# Mutating an antibody Fv against ribosomal protein uL23

The target was large ribosomal subunit protein uL23 from Nanoarchaeum equitans.

Target sequence (residues unprefixed): MMLLQTEKALRLLEQYNTITILVPREYTKSKIKEFFEKKGYKVKKVNTLITKKGLKKAYVRFKEEGVARKVAEELGGL

Starting Fv (heavy chain H: and light chain L:, each numbered sequentially): VH: QVQLVQSGAEVKKPGSSVKVSCKASGGFLDDSAIHWVRQAPGQGLEWIGRIIPGRDRTNYNQKFKGRATITADKSTSTAYMELSSLRSEDTAVYYCARRYINKYNYLDYWGQGTLVTVSS VL: QIQLTQSPSSLSASVGDRVTITCSASSSILSVYWYQQKPGKAPKAWIYYTHLLLSGVPSRFSGSGSGTDYTLTISSLQPEDFATYYCQQNWSAVRTFGGGTKVEIK

A model of the two together, with the target as the first chain:
Amino acid sequence: MMLLQTEKALRLLEQYNTITILVPREYTKSKIKEFFEKKGYKVKKVNTLITKKGLKKAYVRFKEEGVARKVAEELGGL
Amino acid sequence: QVQLVQSGAEVKKPGSSVKVSCKASGGFLDDSAIHWVRQAPGQGLEWIGRIIPGRDRTNYNQKFKGRATITADKSTSTAYMELSSLRSEDTAVYYCARRYINKYNYLDYWGQGTLVTVSS
Amino acid sequence: QIQLTQSPSSLSASVGDRVTITCSASSSILSVYWYQQKPGKAPKAWIYYTHLLLSGVPSRFSGSGSGTDYTLTISSLQPEDFATYYCQQNWSAVRTFGGGTKVEIK
Repeated sequence: MMLLQTEKALRLLEQYNTITILVPREYTKSKIKEFFEKKGYKVKKVNTLITKKGLKKAYVRFKEEGVARKVAEELGGL
Repeated sequence: QVQLVQSGAEVKKPGSSVKVSCKASGGFLDDSAIHWVRQAPGQGLEWIGRIIPGRDRTNYNQKFKGRATITADKSTSTAYMELSSLRSEDTAVYYCARRYINKYNYLDYWGQGTLVTVSS
Repeated sequence: QIQLTQSPSSLSASVGDRVTITCSASSSILSVYWYQQKPGKAPKAWIYYTHLLLSGVPSRFSGSGSGTDYTLTISSLQPEDFATYYCQQNWSAVRTFGGGTKVEIK
């Protein structure tokens, strides 16, 4: 798994309480949501797409303010 | 064609400090992370920390908190890891390794390693 | 924070054997990365995102797993495969490696 730190990803983090991650293709939106919720983070929405390299890019928006930054720091991406 | 070239082997006394350098050929890219990993003789890999020079970000393994300092000089494309209050357990080969922060999360370029021997 | 336990710590095997190495995480993660290291050399990235082989890695290597339990398998061991293999997690800011599995010739 990898946290993206592109300009778009950082804007989503700061303005939309959303992290951008790359995960194996087999992970569904519901499994990604379940993973973060098991870690104690309430998830508002997960959107996904398949990258050119066959990985899954996921946009994970959290319900509570500041949670995206907290998760990003835990992932070591910031 | 990325190469990481580390400083040479060092012999140190307990209680002293060591500073290992890691120069990146082709320069630091803004999207690079430089990680430091050590390996004691006959032992496994141990992650020390990393720096993202373009983001001015560092993270450390808790085990080395207060003893390790990771820095980078973008003008010379060189990262440094300093370890203070050395003890015999710190005898190891110290590697620098590089990854692209927005491409892959594996360490794809490794330096040759720097042997640091701590003995009295 | 997240500890990785590899099993076995070492094994002896013959050319042609099927070899399986396990990596168990102290809490759930989304993927592991595998490194191969030969004596006197820096580690090489070998498998990423649990199951994707890096360029030049033979197809006899495979990876699988999810949650806390992951494996690396060599379907038919070759002389060049004798090395130490490490799993790595990158879920948390602090990266961790497993203790390694040394694969030796029998």

All structures and mutation effects here were computed predictions, not measurements.

## Round 1

The H:p.Ile52Leu/L:p.Leu30Tyr variant was predicted to lose a great deal of affinity, so the starting design remained the template, the best design so far. H:Ile52 had only grazed target Gln5, whereas L:Leu30 had nestled against Met1, Tyr27 and Phe35. The variant could not be placed reliably. Tyrosine may have been too bulky for that hydrophobic patch, although neither mutation was tested alone.

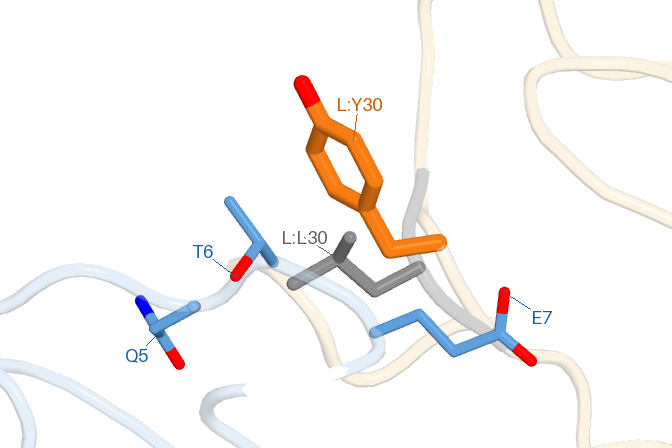
L:p.Leu30Tyr, with the old binder overlaid on the new pose, the old side chain gray, the new one orange, and target Gln5, Thr6 and Glu7 blue. Only one of the repeated predictions is pictured each time, with dashes for its possible hydrogen bonds; a bond that most other predictions lack is treated as absent in the text.

## Round 2

When L:p.His51Tyr/L:p.Ala93Val went into the binder, predicted affinity fell, and the template stood. L:His51 in CDR-L2 had brushed target Pro24 and Glu26, and L:Ala93 in CDR-L3 had shared a backbone hydrogen bond with Glu74. Both replacements were larger, but the resulting pose was too uncertain to explain the loss.

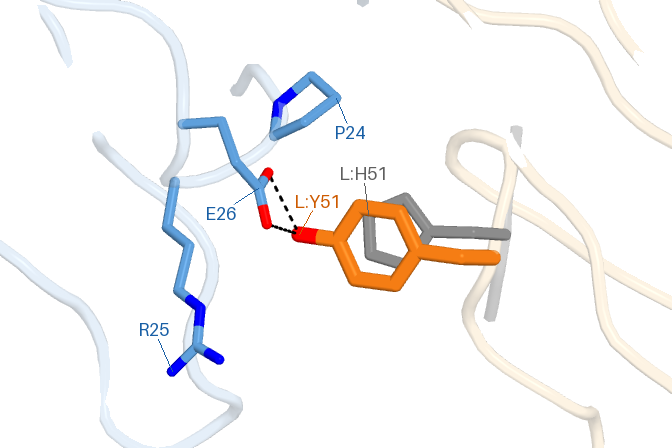
L:p.His51Tyr beside target Pro24, Arg25 and Glu26.

## Round 3

The H:p.Arg55Lys/H:p.Tyr100Ile/L:p.Ile29Leu/L:p.Ser31Gly variant was expected to bind about as well as the template, and was not adopted. Lysine kept the charge of H:Arg55 but lost its hydrogen bonds to target Gln5. In CDR-L1, backbone bonding to Tyr27 shifted from L:Leu30 to L:Leu29 and L:Gly31, while L:Leu30 took over from L:Ser31 in bonding to Met1. H:Ile100, like the tyrosine, made no lasting contact. Gains and losses may have cancelled.

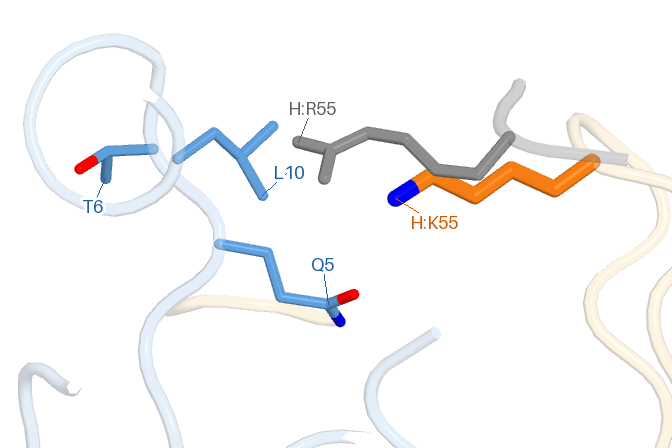
H:p.Arg55Lys with target Gln5, Thr6 and Leu10.

## Round 4

The predicted affinity conferred by H:p.Lys103Glu/H:p.Asn105Asp/L:p.Ser31Ala/L:p.His51Tyr exceeded that of the template, and all four mutations were carried forward. H:Lys103 in CDR-H3 had sat near target Lys53, so glutamate plausibly relieved a repulsion. L:Tyr51 rested on Pro24, as aromatic rings often do on proline, and hydrogen-bonded to the Arg25 backbone.

H:Asp105 and L:Ala31 stayed against Met2 and Pro24, respectively, but lost their predecessors' bonds to the Met1 backbone, which L:Tyr33 now engaged. No single mutation could be credited.

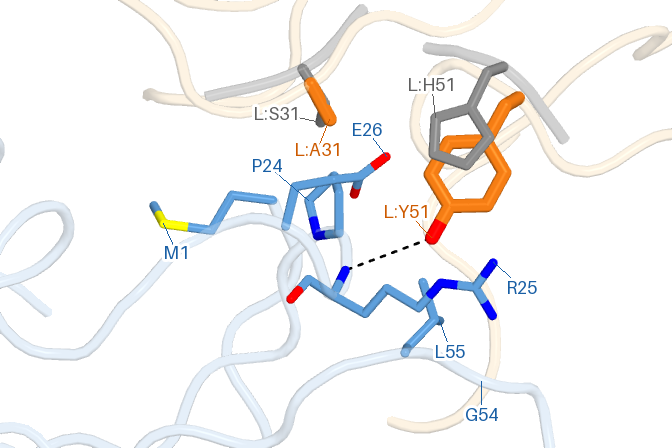
L:p.His51Tyr and L:p.Ser31Ala among target Met1, Pro24, Arg25, Glu26 and Leu55.

## Round 5

The binder was changed by L:p.Leu30Val/L:p.Trp91Leu. What followed was impaired binding in the prediction, so the template was retained. L:Val30 preserved the leucine's contacts and added target Val23 and Pro24. In CDR-L3, however, L:Trp91 had spanned Met1, Phe35, Phe36, Lys39 and Leu75, and leucine reached only Phe35. Losing the broad indole ring seemed the likelier cause.

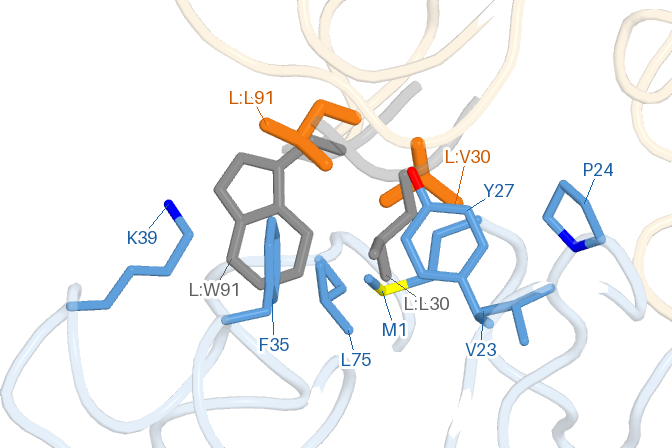
L:p.Leu30Val and L:p.Trp91Leu among target Met1, Tyr27, Phe35, Lys39 and Leu75.

## Round 6

The H:p.Arg57Met/H:p.Tyr100Ile variant gained predicted affinity and became the template. In CDR-H2, H:Met57 lay against target Leu78 as arginine had, perhaps suiting that nonpolar neighbor better for being uncharged. H:Tyr100 had skimmed Met2, and isoleucine found no stable partner. Elsewhere, H:Arg55 regained a bond to the Gln5 backbone and H:Asn102 regained contact with Thr6. Either mutation could have been responsible.

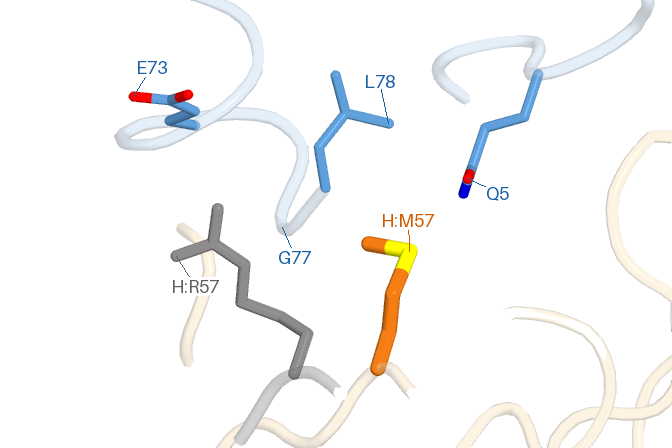
H:p.Arg57Met with target Gln5, Glu73, Gly77 and Leu78.

## Round 7

When H:p.Asp105Leu/L:p.Tyr33Val/L:p.Tyr49Ile/L:p.Trp91Phe was introduced, computed affinity fell, and the set was dropped. H:Leu105 added contacts with target Leu22 and Leu55, but each shrunken light-chain residue gave something up. L:Val33 lacked the hydrogen bond to Met1, L:Ile49 no longer reached Leu22, and L:Phe91 missed Phe36. The new packing apparently could not compensate for losing the larger aromatics.

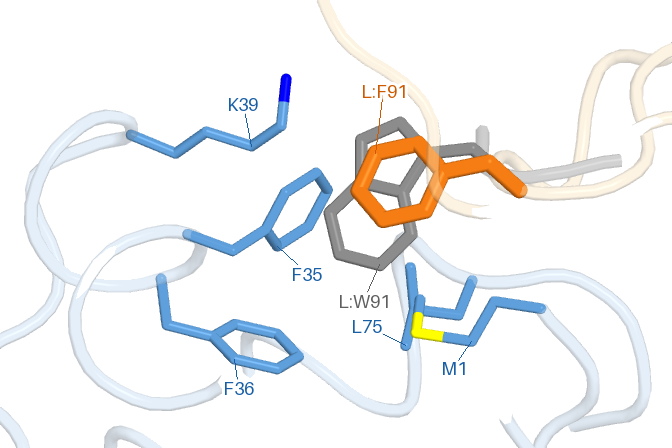
L:p.Trp91Phe among target Met1, Phe35, Phe36, Lys39 and Leu75.

## Round 8

The H:p.Met57Arg/H:p.Asp105Asn variant was expected to bind less tightly than the template, so both reversions were discarded. H:Arg57 bonded to the backbone of target Leu78, and H:Asn105 to that of Met1. Meanwhile, L:Leu30 lost its packing on Met1, L:Tyr33 its bond there, and L:Tyr49 its packing on Pro24. Those losses, or the added net positive charge, may have outweighed the new bonds.

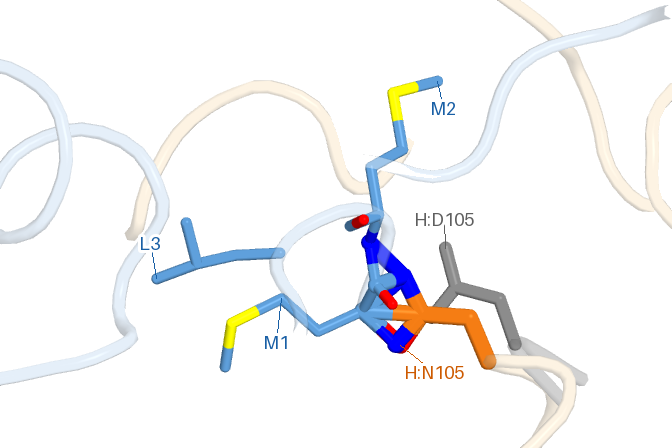
H:p.Asp105Asn beside target Met1, Met2 and Leu3.

## Round 9

The modelled affinity conferred by L:p.Ala93Val surpassed that of the template, and the mutation was kept. Alanine had only lightly met target Glu73, Glu74 and Leu75. Valine formed backbone-to-backbone hydrogen bonds with Glu74 and Leu75 and covered Gly76 and Gly77, where the absence of side chains probably left room for it. The same mutation had been in the losing pair of round 2, suggesting that its background mattered.

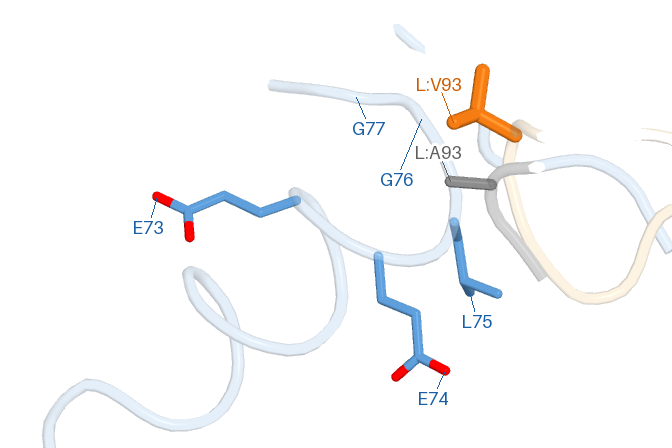
L:p.Ala93Val alongside target Glu73 through Gly77.

## Round 10

The binder was changed by H:p.Tyr104Arg/L:p.Leu30Tyr/L:p.Tyr49Ile/L:p.Trp91Ile. Severe impairment of predicted binding followed, and the template stayed. H:Tyr104 had made only glancing contact with target Met2, but L:Leu30 and L:Trp91 had covered the patch around Phe35, and L:Tyr49 the surface of Leu22, Val23, Pro24 and Leu55. No dependable pose emerged. Reshaping three hydrophobic anchors at once was probably too disruptive.

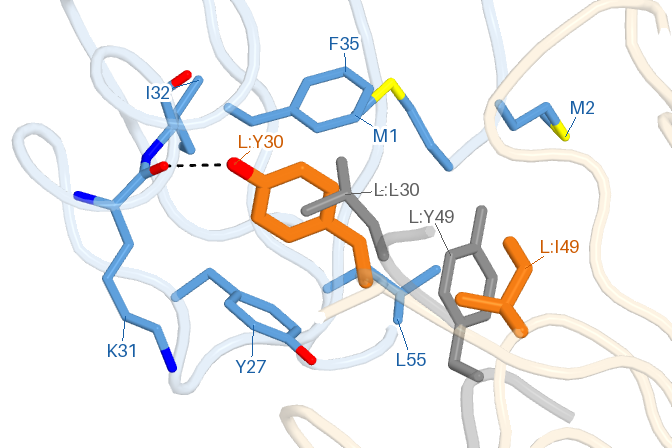
L:p.Leu30Tyr and L:p.Tyr49Ile with target Met1, Met2, Tyr27, Phe35 and Leu55.

## Round 11

The H:p.Arg55His/H:p.Asn102Ile variant lost much of its predicted affinity and was set aside. H:Arg55 and H:Asn102 had both hydrogen-bonded to the backbone of target Gln5, with the asparagine also leaning on Thr6. Histidine has a shorter reach and isoleucine no polar side-chain group, so the hold on this loop may have failed, though the variant gave no trustworthy pose to inspect.

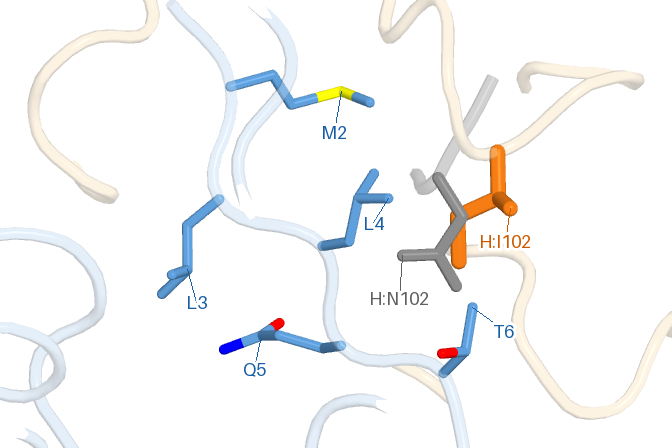
H:p.Asn102Ile alongside target Met2 through Thr6.

## Round 12

When H:p.Gly54Ile/H:p.Arg99Ala was put into the binder, predicted affinity rose, giving a new template. H:Arg99 had just reached target Met2, while H:Gly54 and both replacements had no persistent contact, so direct contacts did not explain the gain. Nearby, H:Arg55 added a hydrogen bond to Gln5, H:Tyr104 settled against Lys53, and H:Asp105 bonded to the Met1 backbone. Altered loop shape or reduced positive charge may have helped.

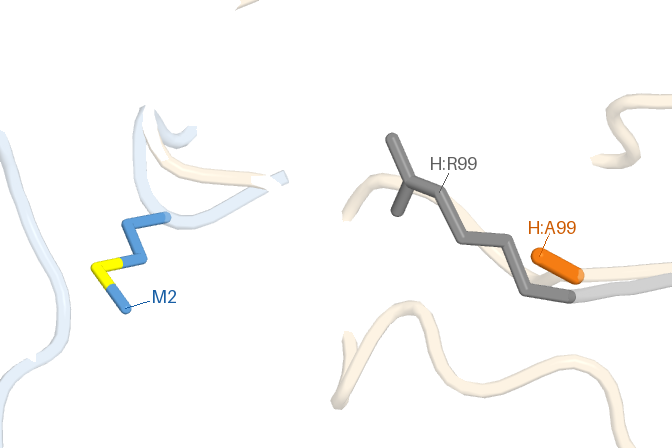
H:p.Arg99Ala with target Met2.

## Round 13

The H:p.Arg55Leu variant was expected to bind far less tightly than the template, which was kept. Arginine had bonded to both the backbone and side chain of target Gln5. Leucine's side chain could do neither, and the pose became uncertain. Since lysine had lost those bonds in round 3 without a net penalty, albeit alongside other mutations, length or positive charge may also have mattered.

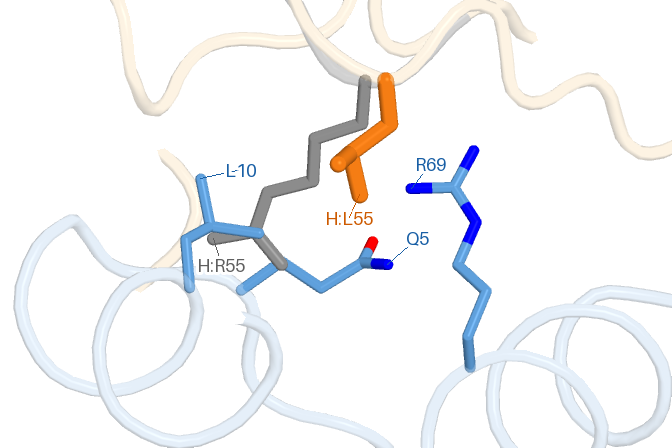
H:p.Arg55Leu with target Gln5, Leu10 and Arg69, the old binder overlaid on the new pose.

## Round 14

The computed affinity conferred by H:p.Met57Thr/L:p.Leu30Met roughly equalled that of the template, which stayed in place. The shorter H:Thr57 gave up target Leu78 and only brushed Gly77. L:Met30 lost the backbone bond to Tyr27 but still fitted against Val23, Tyr27 and Phe35, and extended to Ile32. A flexible nonpolar chain appeared acceptable there, though opposing effects could have been hidden.

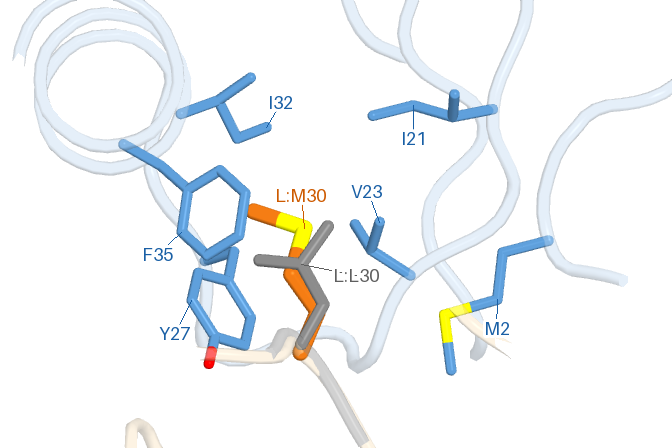
L:p.Leu30Met among target Val23, Tyr27, Ile32 and Phe35.

## Round 15

The binder was changed by H:p.Met57Arg/H:p.Asp105Gly. Weaker predicted binding followed, and neither mutation was kept. Arginine scarcely met target Leu78, where methionine had packed, and glycine lost the aspartate's hydrogen bond and packing with Met1. H:Arg55 also lost its bond to the Gln5 backbone. As in round 8, restoring arginine while removing aspartate was unfavorable, but their shares could not be separated.

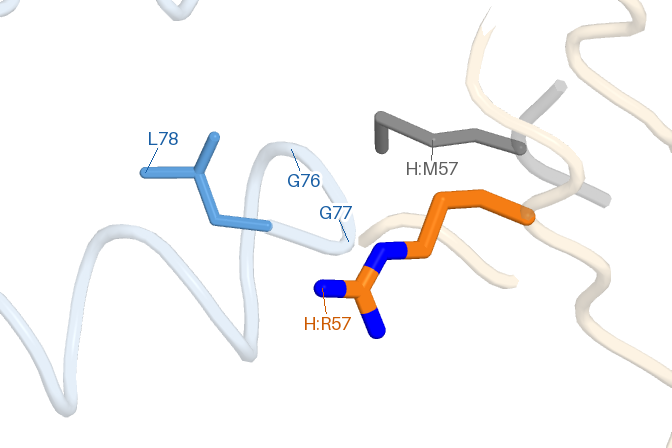
H:p.Met57Arg beside target Gly76, Gly77 and Leu78.

## The resulting design and what the target favored

The best design was the template from round 12, predicted to bind far better than the start. It carried H:p.Gly54Ile/H:p.Arg57Met/H:p.Arg99Ala/H:p.Tyr100Ile/H:p.Lys103Glu/H:p.Asn105Asp and L:p.Ser31Ala/L:p.His51Tyr/L:p.Ala93Val.

Final sequence: VH: QVQLVQSGAEVKKPGSSVKVSCKASGGFLDDSAIHWVRQAPGQGLEWIGRIIPIRDMTNYNQKFKGRATITADKSTSTAYMELSSLRSEDTAVYYCARAIINEYDYLDYWGQGTLVTVSS VL: QIQLTQSPSSLSASVGDRVTITCSASSSILAVYWYQQKPGKAPKAWIYYTYLLLSGVPSRFSGSGSGTDYTLTISSLQPEDFATYYCQQNWSVVRTFGGGTKVEIK

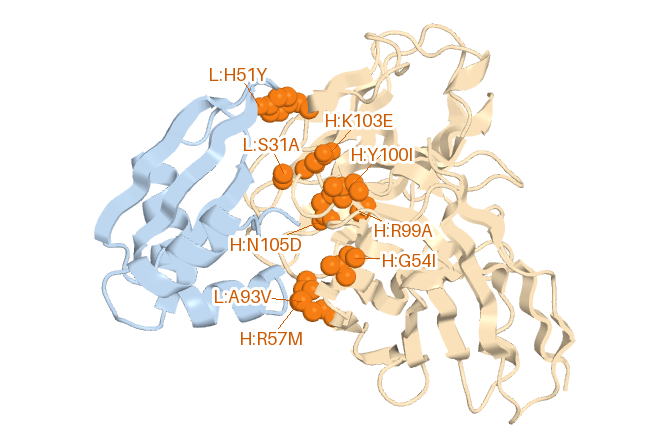
The final complex, with the target pale blue, the binder pale orange and side chains that differ from the start as orange spheres.

In the light chain, the predictions favored large aromatics on the target's hydrophobic surfaces: L:Trp91 against Phe35, Phe36 and Leu75, and L:Tyr49 across Leu22 to Pro24 and Leu55, with L:Tyr51 alongside. They favored leucine, or perhaps methionine, at L:30 beside Tyr27 and Phe35. L:Val93, near Leu75 and Gly76, was the only improvement demonstrated alone.

In the heavy chain, they favored a long, basic side chain at H:55 and polar H:Asn102 holding the target's Gln5 loop, together with an uncharged H:57 near Leu78 and H:Asp105 at Met1. Positive charge was removed at H:57, H:99 and H:103 in improving rounds, although always with other mutations.

The predictions argued against leucine at H:55 and, less directly, against tyrosine at L:30, smaller residues at L:49 or L:91, and restoring H:Arg57 while giving up H:Asp105.